The antibody covered a patch of a YopX protein domain-containing protein from the Parcubacteria group: two strands bearing aromatic side chains, the glycine-containing loop between them, and nearby helices and loops with exposed acidic residues. All structures and effects described here were predicted by computation, and none was tested experimentally.

Target sequence: MKTIRTKSTKKGRDVSIVGEPINFRGIIYAPVNEQGVIFLFSKVHDDLGIKIEGIQQAYPDARGRRFNGRGWVEERIEFEYKASDFQTHGHDIEKCDIIVCWINDWQDCPIEVIELKNIIKEISK

Starting antibody Fv: VH: EVQLVESGGGLVQPGGSLRLSCAASGFTFDVRYMTWVRQAPGKGLEWVSVIIPGGNTYYADSVKGRFTISRHNSKNTLFLQMNSLRAEDTAVYYCARLHFKGYFDVWGQGTTVTVSS VL: DIQMTQSPSSLSASVGDRVTITCRASQSIDDYLNWYQQKPGKAPKLLIFAASSLDTGAPSRFSGSGSGTDFTLTISSLQPEDFATYYCQQNSRNTPITFGQGTKLEIK

This is the structural model for those sequences.
């Protein structure tokens, strides 16, 4: 996990911990948590052909319609900082169709994983 | 510039095999859906196969069991292995990229496969 | 599988004419329909996606409409470069992608 410290230009303020610079659609630094992943996803879901039907606090985090390489299907979406956090959180793999994450660190994941780190490189042109 | 360049077409006898290649450039190959689409002489377009990021593959019923799509991501190359070829497989074969929104947004020039005795 | 049927199979028209081409799906495909133009010896080119969204590379005289099973492509005023074959294509559901059989537009 790559993080950096940033320094405020305001007098008397300390620094915060952020991710690596990405400078993507008004987001200066990469996500460091799930909320950052959700926010970044909000900037790219249309480019990915994902139409959001609903977002909720309970697992799974979202439902949408997605082109999956063959056709448009309904998908249940979970957001994680790292793909392996899905296991740590004890989520039921049978109730999720895709994991959206910043870093895919889960080899042989049985659920499709969308790694935003690589996606923003592709669509940044 | 985004480009797809097919090669490997030719004349082959029924029952024979042929391997098509498609060289891709100008985009992040390994995150994209890649496809083969064919067009028989004087006929319309027919989707043949897709390979999805992560390696899953899907085929039209007409080629299932005979054709194999594959990719070499570090070389930006898509392949179609065609076995047990039949006369009805005669077509121009296009390498094509599927946009995330489900349309074919980049096409190669096509390579011609003729299956004839 | 979802079958796509275009009408007419061919038509003749003059420069300046308004032309309508139709595409019918064998079952509902919502708005998951794309239109392509193909000139002889060339690969197809996208015109319309999601039934009615004009591709940025397509001229504004092209428009698409419809949802469910019945779709139309309209050319408001034909230009010489519009004489080509037009294809619709669906990508609804986890089924094979299919194209219509094509509509050849010829000069009168």
């Amino acid at each position: 996990m790559k993080t950096i410290r940033t320094k405020s230009t305001k007098k008397g303020r300390d620094v915060s911990i952020v991710g690596e610079p990405i400078n993507f659609r008004g987001i200066i630094y990469a996500p460091v948590n799930e909320q950052g992943v959700i926010f970044l996803f909000s900037k790219v879901h249309d480019d990915l052909g994902i139409k959001i039907e609903g977002i909720q606090q309970a697992y799974p985090d979202a439902r949408g319609r997605r082109f999956n390489g063959r056709g448009w299907v309904e998908e249940r979406i979970e957001f994680e900082y790292k793909a392996s956090d899905f296991q740590t959180h004890g989520h039921d793999i049978e109730k999720c169709d895709i994991i959206v994450c910043w870093i895919n660190d889960w080899q042989d994941c049985p659920i499709e994983v969308i790694e935003l780190k690589n996606i923003i490189k592709e669509i940044s042109k | 510039e985004v480009q797809l360049v097919e090669s490997g077409g030719g004349l082959v006898q029924p029952g024979g095999s042929l391997r098509l290649s498609c060289a891709a450039s100008g985009f992040t190959f390994d995150v994209r859906y890649m496809t083969w689409v064919r067009q028989a002489p004087g006929k319309g377009l027919e989707w043949v196969s897709v390979i999805i990021p992560g390696g899953n593959t899907y085929y039209a019923d007409s080629v299932k069991g005979r054709f194999t799509i594959s990719r070499h991501n570090s070389k930006n190359t898509l392949f179609l292995q065609m076995n047990s070829l039949r006369a009805e497989d005669t077509a121009v074969y296009y390498c094509a990229r599927l946009h995330f929104k489900g349309y074919f947004d980049v096409w190669g020039q096509g390579t011609t496969v003729t299956v004839s005795s | 599988d979802i079958q796509m049927t275009q009408s007419p199979s061919s038509l003749s028209a003059s420069v300046g004419d308004r032309v309508t081409i139709t595409c019918r799906a064998s079952q509902s495909i919502d708005d998951y329909l794309n239109w392509y133009q193909q000139k002889p010896g060339k690969a197809p080119k996208l015109l319309i996606f999601a039934a009615s969204s004009l591709d940025t590379g397509a001229p504004s005289r092209f428009s698409g409409s419809g949802s469910g099973t019945d779709f139309t492509l309209t050319i408001s005023s034909l230009q010489p470069e519009d004489f080509a074959t037009y294809y619709c294509q669906q990508n609804s559901r986890n089924t094979p992608i299919t194209f219509g059989q094509g509509t050849k537009l010829e000069i009168k």

Numbering runs sequentially along each chain. Antibody residues are marked heavy or light, and all others belong to the target. At the outset, heavy Thr28 and Arg32 engaged the target's Glu122, heavy Leu98 and light Asn91 lay against Phe67, and light Tyr32 met Trp72. Each round was built on the best design so far, the baseline.

Round 1 combined heavy Val31Ile, Tyr58Arg and Lys101Tyr with light Asp30Asn. The valine had touched Asn118 and Glu122, the tyrosine Arg70 and the lysine Gly49, while the aspartate had no steady partner. In this variant, the predicted interaction with the target was greatly weakened. No reliable binding position emerged. An arginine facing Arg70 may have been repelled, although the mutations could not be judged separately.

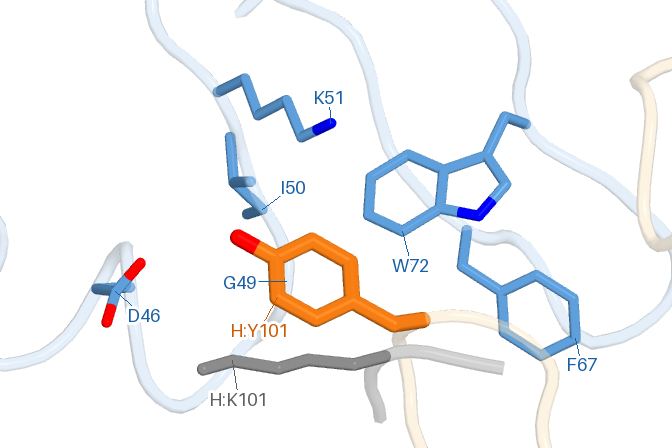
Heavy Lys101Tyr is overlaid on the baseline pose near Asp46, Gly49 and Trp72, with the old side chain gray, the new one orange and target residues blue. Each close-up shows one of several predicted models, with close polar atoms joined by dashes; a bond that most other predictions lack is treated as absent in the text.

Round 2 introduced heavy Ile52Asn and Gly54Ala with light Tyr32His and Thr95Pro. The isoleucine had rested on Gly69 and the tyrosine on Trp72; the threonine had grazed Arg70, and the glycine had no regular contact. Given these mutations, the antibody was expected to bind better, and it became the baseline. Light His32 stayed against Trp72 and added a hydrogen bond to it. Heavy Asn52 and Ala54 brushed the target's Glu112, heavy Tyr33 exchanged its Phe67 contacts for packing and a hydrogen bond with Glu112, and heavy Val50 met Gly69. Light Asn91 lost its backbone bond to Trp72. The new polar contacts plausibly outweighed the losses, but no single mutation could be credited.

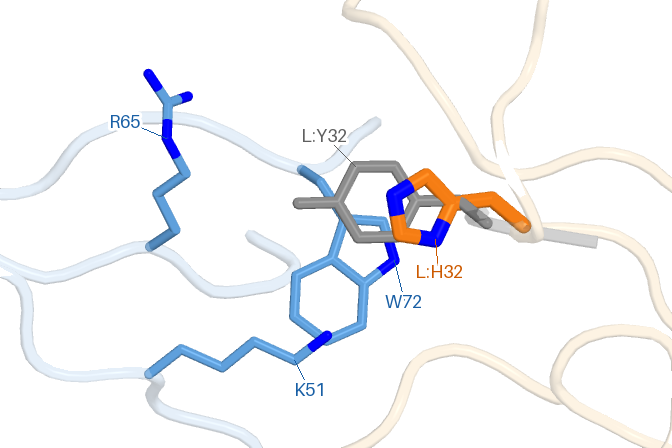
Light Tyr32His is shown with Lys51, Arg65 and Trp72 of the target.

Round 3 tried heavy Phe27Gln and Thr28His with light Ser92Ile and Ile97Tyr. The threonine had hydrogen-bonded to Glu122 and Lys125, which the phenylalanine only skimmed. The serine had shared a backbone hydrogen bond with Trp72, and the isoleucine had lain against Phe67. Predicted affinity decreased sharply, and the complex could not be modelled with confidence. A histidine ring may have been unable to reproduce the bonds of the short threonine.

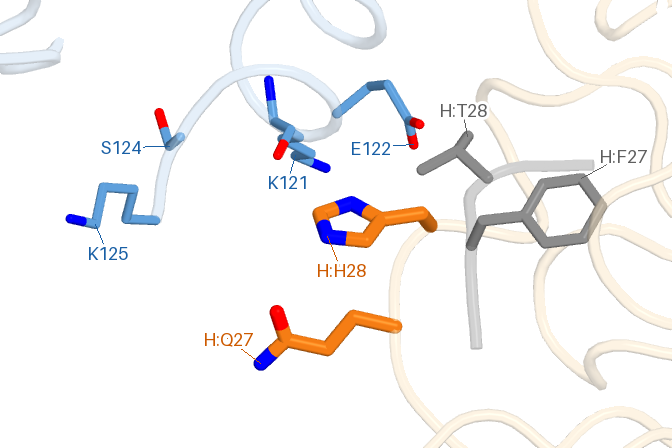
Heavy Thr28His and Phe27Gln are shown near Glu122 and Lys125.

Round 4 made heavy Phe27Tyr, Phe100Tyr and Gly102Lys with light Asn91Tyr. Heavy Phe27 had skimmed Glu122 and Lys125, and heavy Phe100 had packed against Leu48. Both the asparagine and, faintly, the glycine had touched Phe67. Set against the baseline, this was a much weaker predicted binder, with no dependable pose. Larger side chains around Phe67, or a hydroxyl beside Leu48, may have disturbed a close hydrophobic fit.

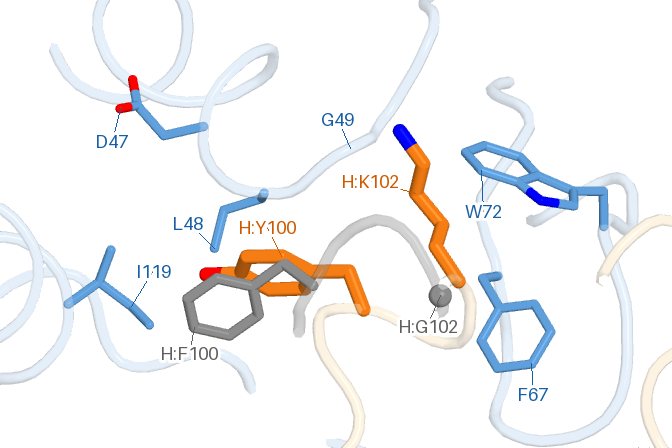
Heavy Phe100Tyr and Gly102Lys are overlaid on the baseline pose near Leu48, Phe67 and Ile119.

Round 5 brought heavy Gly26Ala, Thr28Glu and Arg32Gln. The glycine had grazed Lys125, the threonine had bonded to Glu122 and Lys125, and the arginine had formed a salt bridge with Glu122. The modelled interaction was severely weakened, leaving the new contacts uncertain. Charge offered a likely explanation, since the mutations removed a positive partner of Glu122 and placed a negative group beside it.

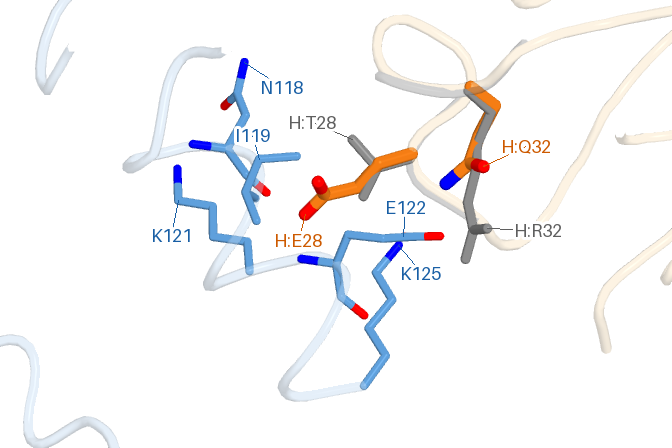
Heavy Thr28Glu and Arg32Gln are overlaid on the baseline pose near Glu122 and Lys125.

Round 6 tested heavy Pro53Thr, His99Asn and Lys101Arg. The proline had just reached Glu112, the histidine had no steady contact, and the lysine had rested on Gly49. With these mutations, the antibody was expected to bind about as well as before, so they were not kept. Heavy Thr53 hydrogen-bonded to Glu112, heavy Asn99 brushed Phe67, and heavy Arg101 lay against Asp46 and Asp47. Heavy Tyr33, however, traded its bonds to Arg66 and Glu112 for contacts with Phe67, so gains and losses may have cancelled.

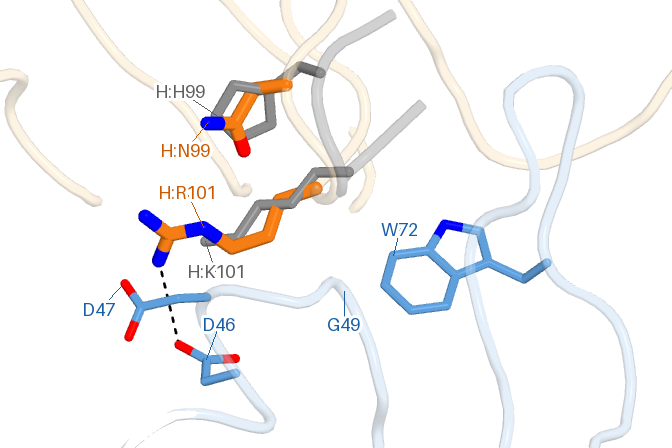
Heavy Lys101Arg and His99Asn are shown with Asp46, Asp47 and Gly49.

Round 7 joined heavy Phe100Arg to light Asn91Trp and Ser92Tyr. The original residues had contacted Leu48, Phe67 and the Trp72 backbone, respectively. Computed affinity fell steeply, and no convincing arrangement was found. Placing a charge against Leu48 was probably costly, and the two new rings may have crowded the target's aromatic residues.

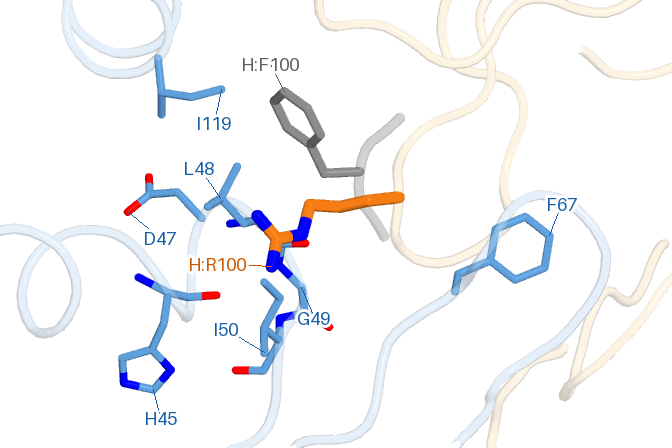
Heavy Phe100Arg is overlaid on the baseline pose near Asp47, Leu48 and Ile119.

Round 8 combined heavy Tyr58Lys and Gly102Tyr with light Asn94Thr. The tyrosine had packed against Arg70, which the asparagine touched lightly, and the glycine had grazed Phe67. Compared with the baseline, the variant was a far weaker predicted binder and could not be placed reliably. As in round 1, a positive charge may have suited Arg70 poorly; as in round 4, the glycine's site may have lacked room for a side chain.

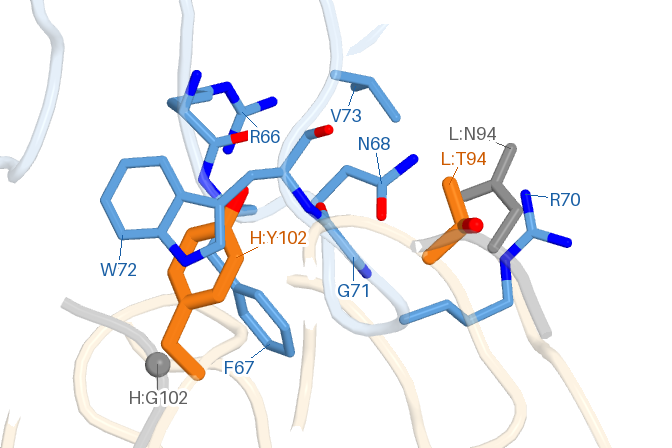
Heavy Gly102Tyr and light Asn94Thr are overlaid on the baseline pose near Phe67, Arg70 and Trp72.

Round 9 made heavy Pro53Thr and Tyr103Ala with light Ser53Thr. The proline had brushed Glu112, and the other two had no steady target contact. The predicted interaction was strengthened, and this variant became the baseline. Heavy Thr53 hydrogen-bonded to Glu112, and heavy Asn52 and Ala54 settled against the same residue, although light His32 lost its hydrogen bond to Trp72. Threonine can donate a hydrogen bond to a carboxylate, which proline cannot. Yet the same mutation had brought no net gain in round 6, so its companions probably mattered in one round or both.

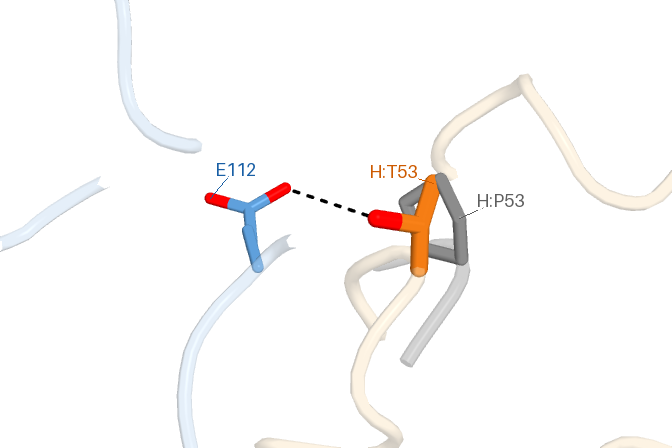
Heavy Pro53Thr is shown beside Glu112.

Round 10 introduced heavy Phe27Arg, Tyr33Gly and Arg97Lys. The phenylalanine had skimmed Glu122 and Lys125, and the arginine had formed a salt bridge with Glu122. The tyrosine had hydrogen-bonded to Arg66 and Glu112 while covering Asn68 and Gly69. So altered, the antibody was expected to bind far worse, and its position was unresolved. Removing the tyrosine's ring and hydroxyl was a plausible cause, though the shorter lysine might also have missed Glu122.

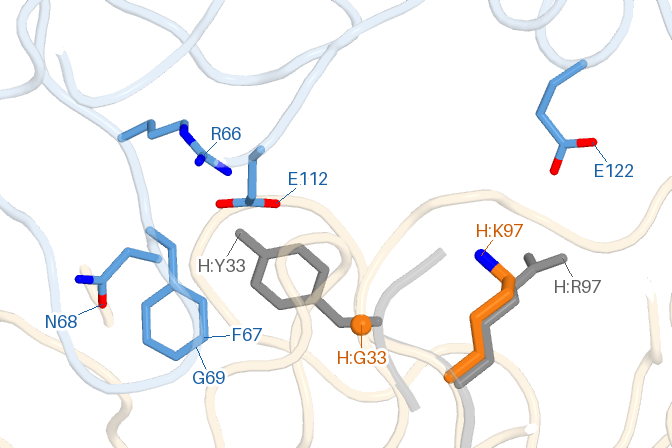
Heavy Tyr33Gly and Arg97Lys are overlaid on the baseline pose near Arg66, Glu112 and Glu122.

Round 11 tried heavy His99Asn, Lys101Arg and Phe104Met. Of the old residues, only the lysine had a steady partner, Gly49. Predicted affinity was roughly maintained, and the baseline stayed unchanged. Heavy Arg101 formed a salt bridge with Asp46, bonded to its backbone and lay against Gly49 and Trp72. Meanwhile, heavy Thr28 lost packing with Glu122 and heavy Asn52 with Glu112, perhaps offsetting the new bridge.

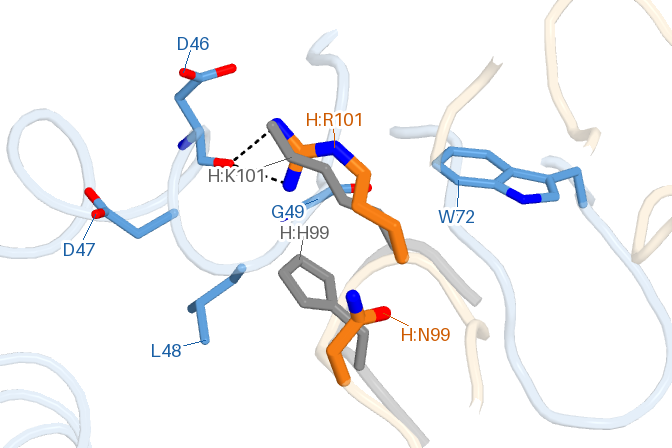
Heavy Lys101Arg and His99Asn are shown with Asp46, Gly49 and Trp72.

Round 12 paired heavy Tyr58Ser with light Asn91Asp, Ser92Tyr and Ile97Met. The tyrosine had contacted Arg70, the serine the Trp72 backbone, and the other two Phe67. Against the baseline, this was a much weaker predicted binder, without a trustworthy pose. Losing the ring against Arg70, a feature shared with rounds 1 and 8, may have mattered regardless of charge. A carboxylate beside Phe67 was another possible liability.

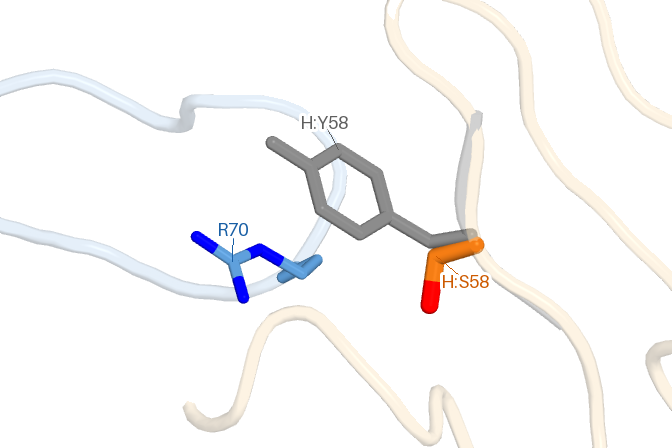
Heavy Tyr58Ser is overlaid on the baseline pose beside Arg70.

Round 13 made heavy Thr53Lys and Gly102Lys with light His32Phe and Asn94Glu. In that order, the old residues had bonded to Glu112, grazed Phe67, rested on Trp72, and held Arg70 through packing and a backbone bond. The computed interaction was greatly weakened, and new contacts could not be assigned. Although lysine near Glu112 and glutamate near Arg70 offered complementary charges, the longer side chains may not have fitted.

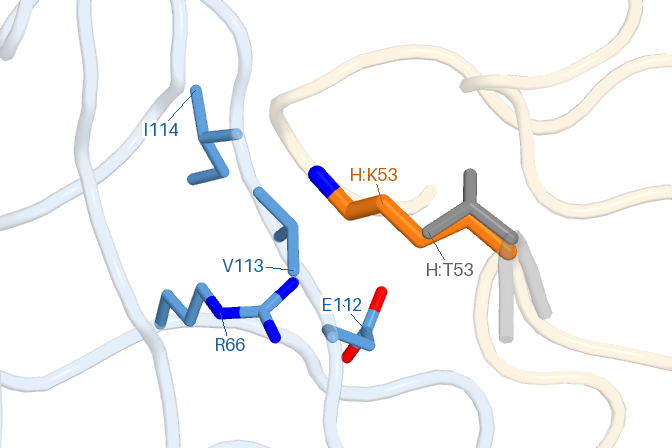
Heavy Thr53Lys is overlaid on the baseline pose near Arg66 and Glu112.

Round 14 combined heavy Tyr33His, Ala54Lys and Gly102Tyr with light His32Ile. The tyrosine had bridged Arg66 and Glu112, the alanine had touched Glu112, the glycine had grazed Phe67, and the histidine had met Trp72. Given these mutations, the antibody was predicted to bind much worse, with no clear binding geometry. A shorter reach at heavy position 33, crowding near Phe67 and loss of the ring against Trp72 were all possible causes.

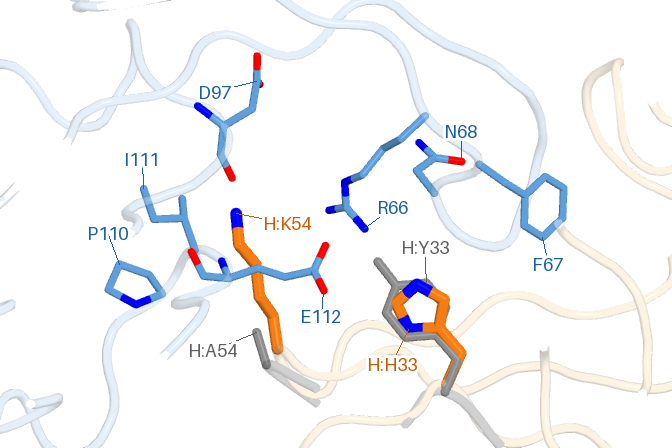
Heavy Tyr33His and Ala54Lys are overlaid on the baseline pose near Arg66, Asn68 and Glu112.

Round 15 tested heavy Ala54Gly and Lys101Arg with light Ser92Asn and Asn94Ser. The alanine had packed against Glu112, the lysine against Gly49 and the asparagine against Arg70; the serine and asparagine had made backbone bonds to Trp72 and Arg70, respectively. Predicted affinity decreased greatly. Heavy Arg101 again formed a salt bridge with Asp46, and light Asn92 kept the Trp72 bond. However, heavy Gly54 and Asn52 no longer packed against the target's Glu112, and light Ser94 scarcely reached Arg70. Those losses probably outweighed the bridge.

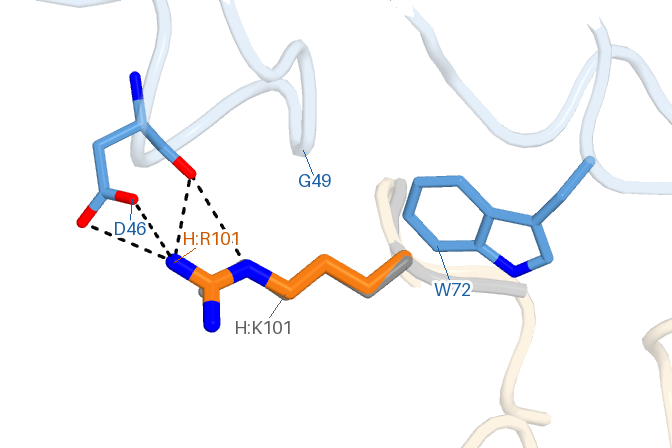
Heavy Lys101Arg is shown with Asp46, Gly49 and Trp72.

The best design was that of round 9, carrying heavy Ile52Asn, Pro53Thr, Gly54Ala and Tyr103Ala with light Tyr32His, Ser53Thr and Thr95Pro. It was predicted to bind far better than the starting antibody, with moderate confidence in the modelled interface.

Final design: VH: EVQLVESGGGLVQPGGSLRLSCAASGFTFDVRYMTWVRQAPGKGLEWVSVINTAGNTYYADSVKGRFTISRHNSKNTLFLQMNSLRAEDTAVYYCARLHFKGAFDVWGQGTTVTVSS VL: DIQMTQSPSSLSASVGDRVTITCRASQSIDDHLNWYQQKPGKAPKLLIFAASTLDTGAPSRFSGSGSGTDFTLTISSLQPEDFATYYCQQNSRNPPITFGQGTKLEIK

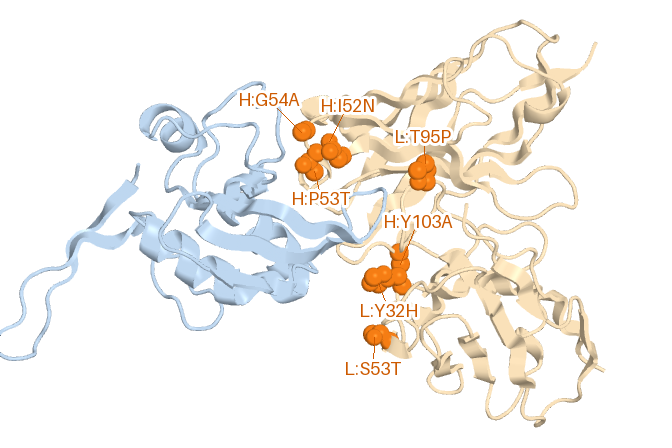
The final complex is shown with the target pale blue, the antibody pale orange and side chains that differ from the start as orange spheres.

The predictions favored a binder that engaged two glutamates and fitted closely around the target's aromatic residues. Glu122 was served by a short hydrogen-bond donor at heavy 28 and arginines at heavy 32 and 97. Glu112 was served by heavy Tyr33 and compact residues at heavy 52 to 54, including a donor at 53. Hydrophobic side chains at heavy 98, heavy 100 and light 97, with neutral light Asn91, covered Phe67 and Leu48. Rings at heavy 58 and light 32 met Arg70 and Trp72, whose backbones bonded to light Asn94 and light Ser92.

Because mutations always came in groups, the cautions remained inferences. The predictions argued against added bulk or charge at heavy 102 and light 91, an acid beside Glu122, long lysines at heavy 53 or 54, and removal of either tyrosine at heavy 33 or 58. They favored preserving the fit around Glu112 and Arg70 over adding a salt bridge to Asp46.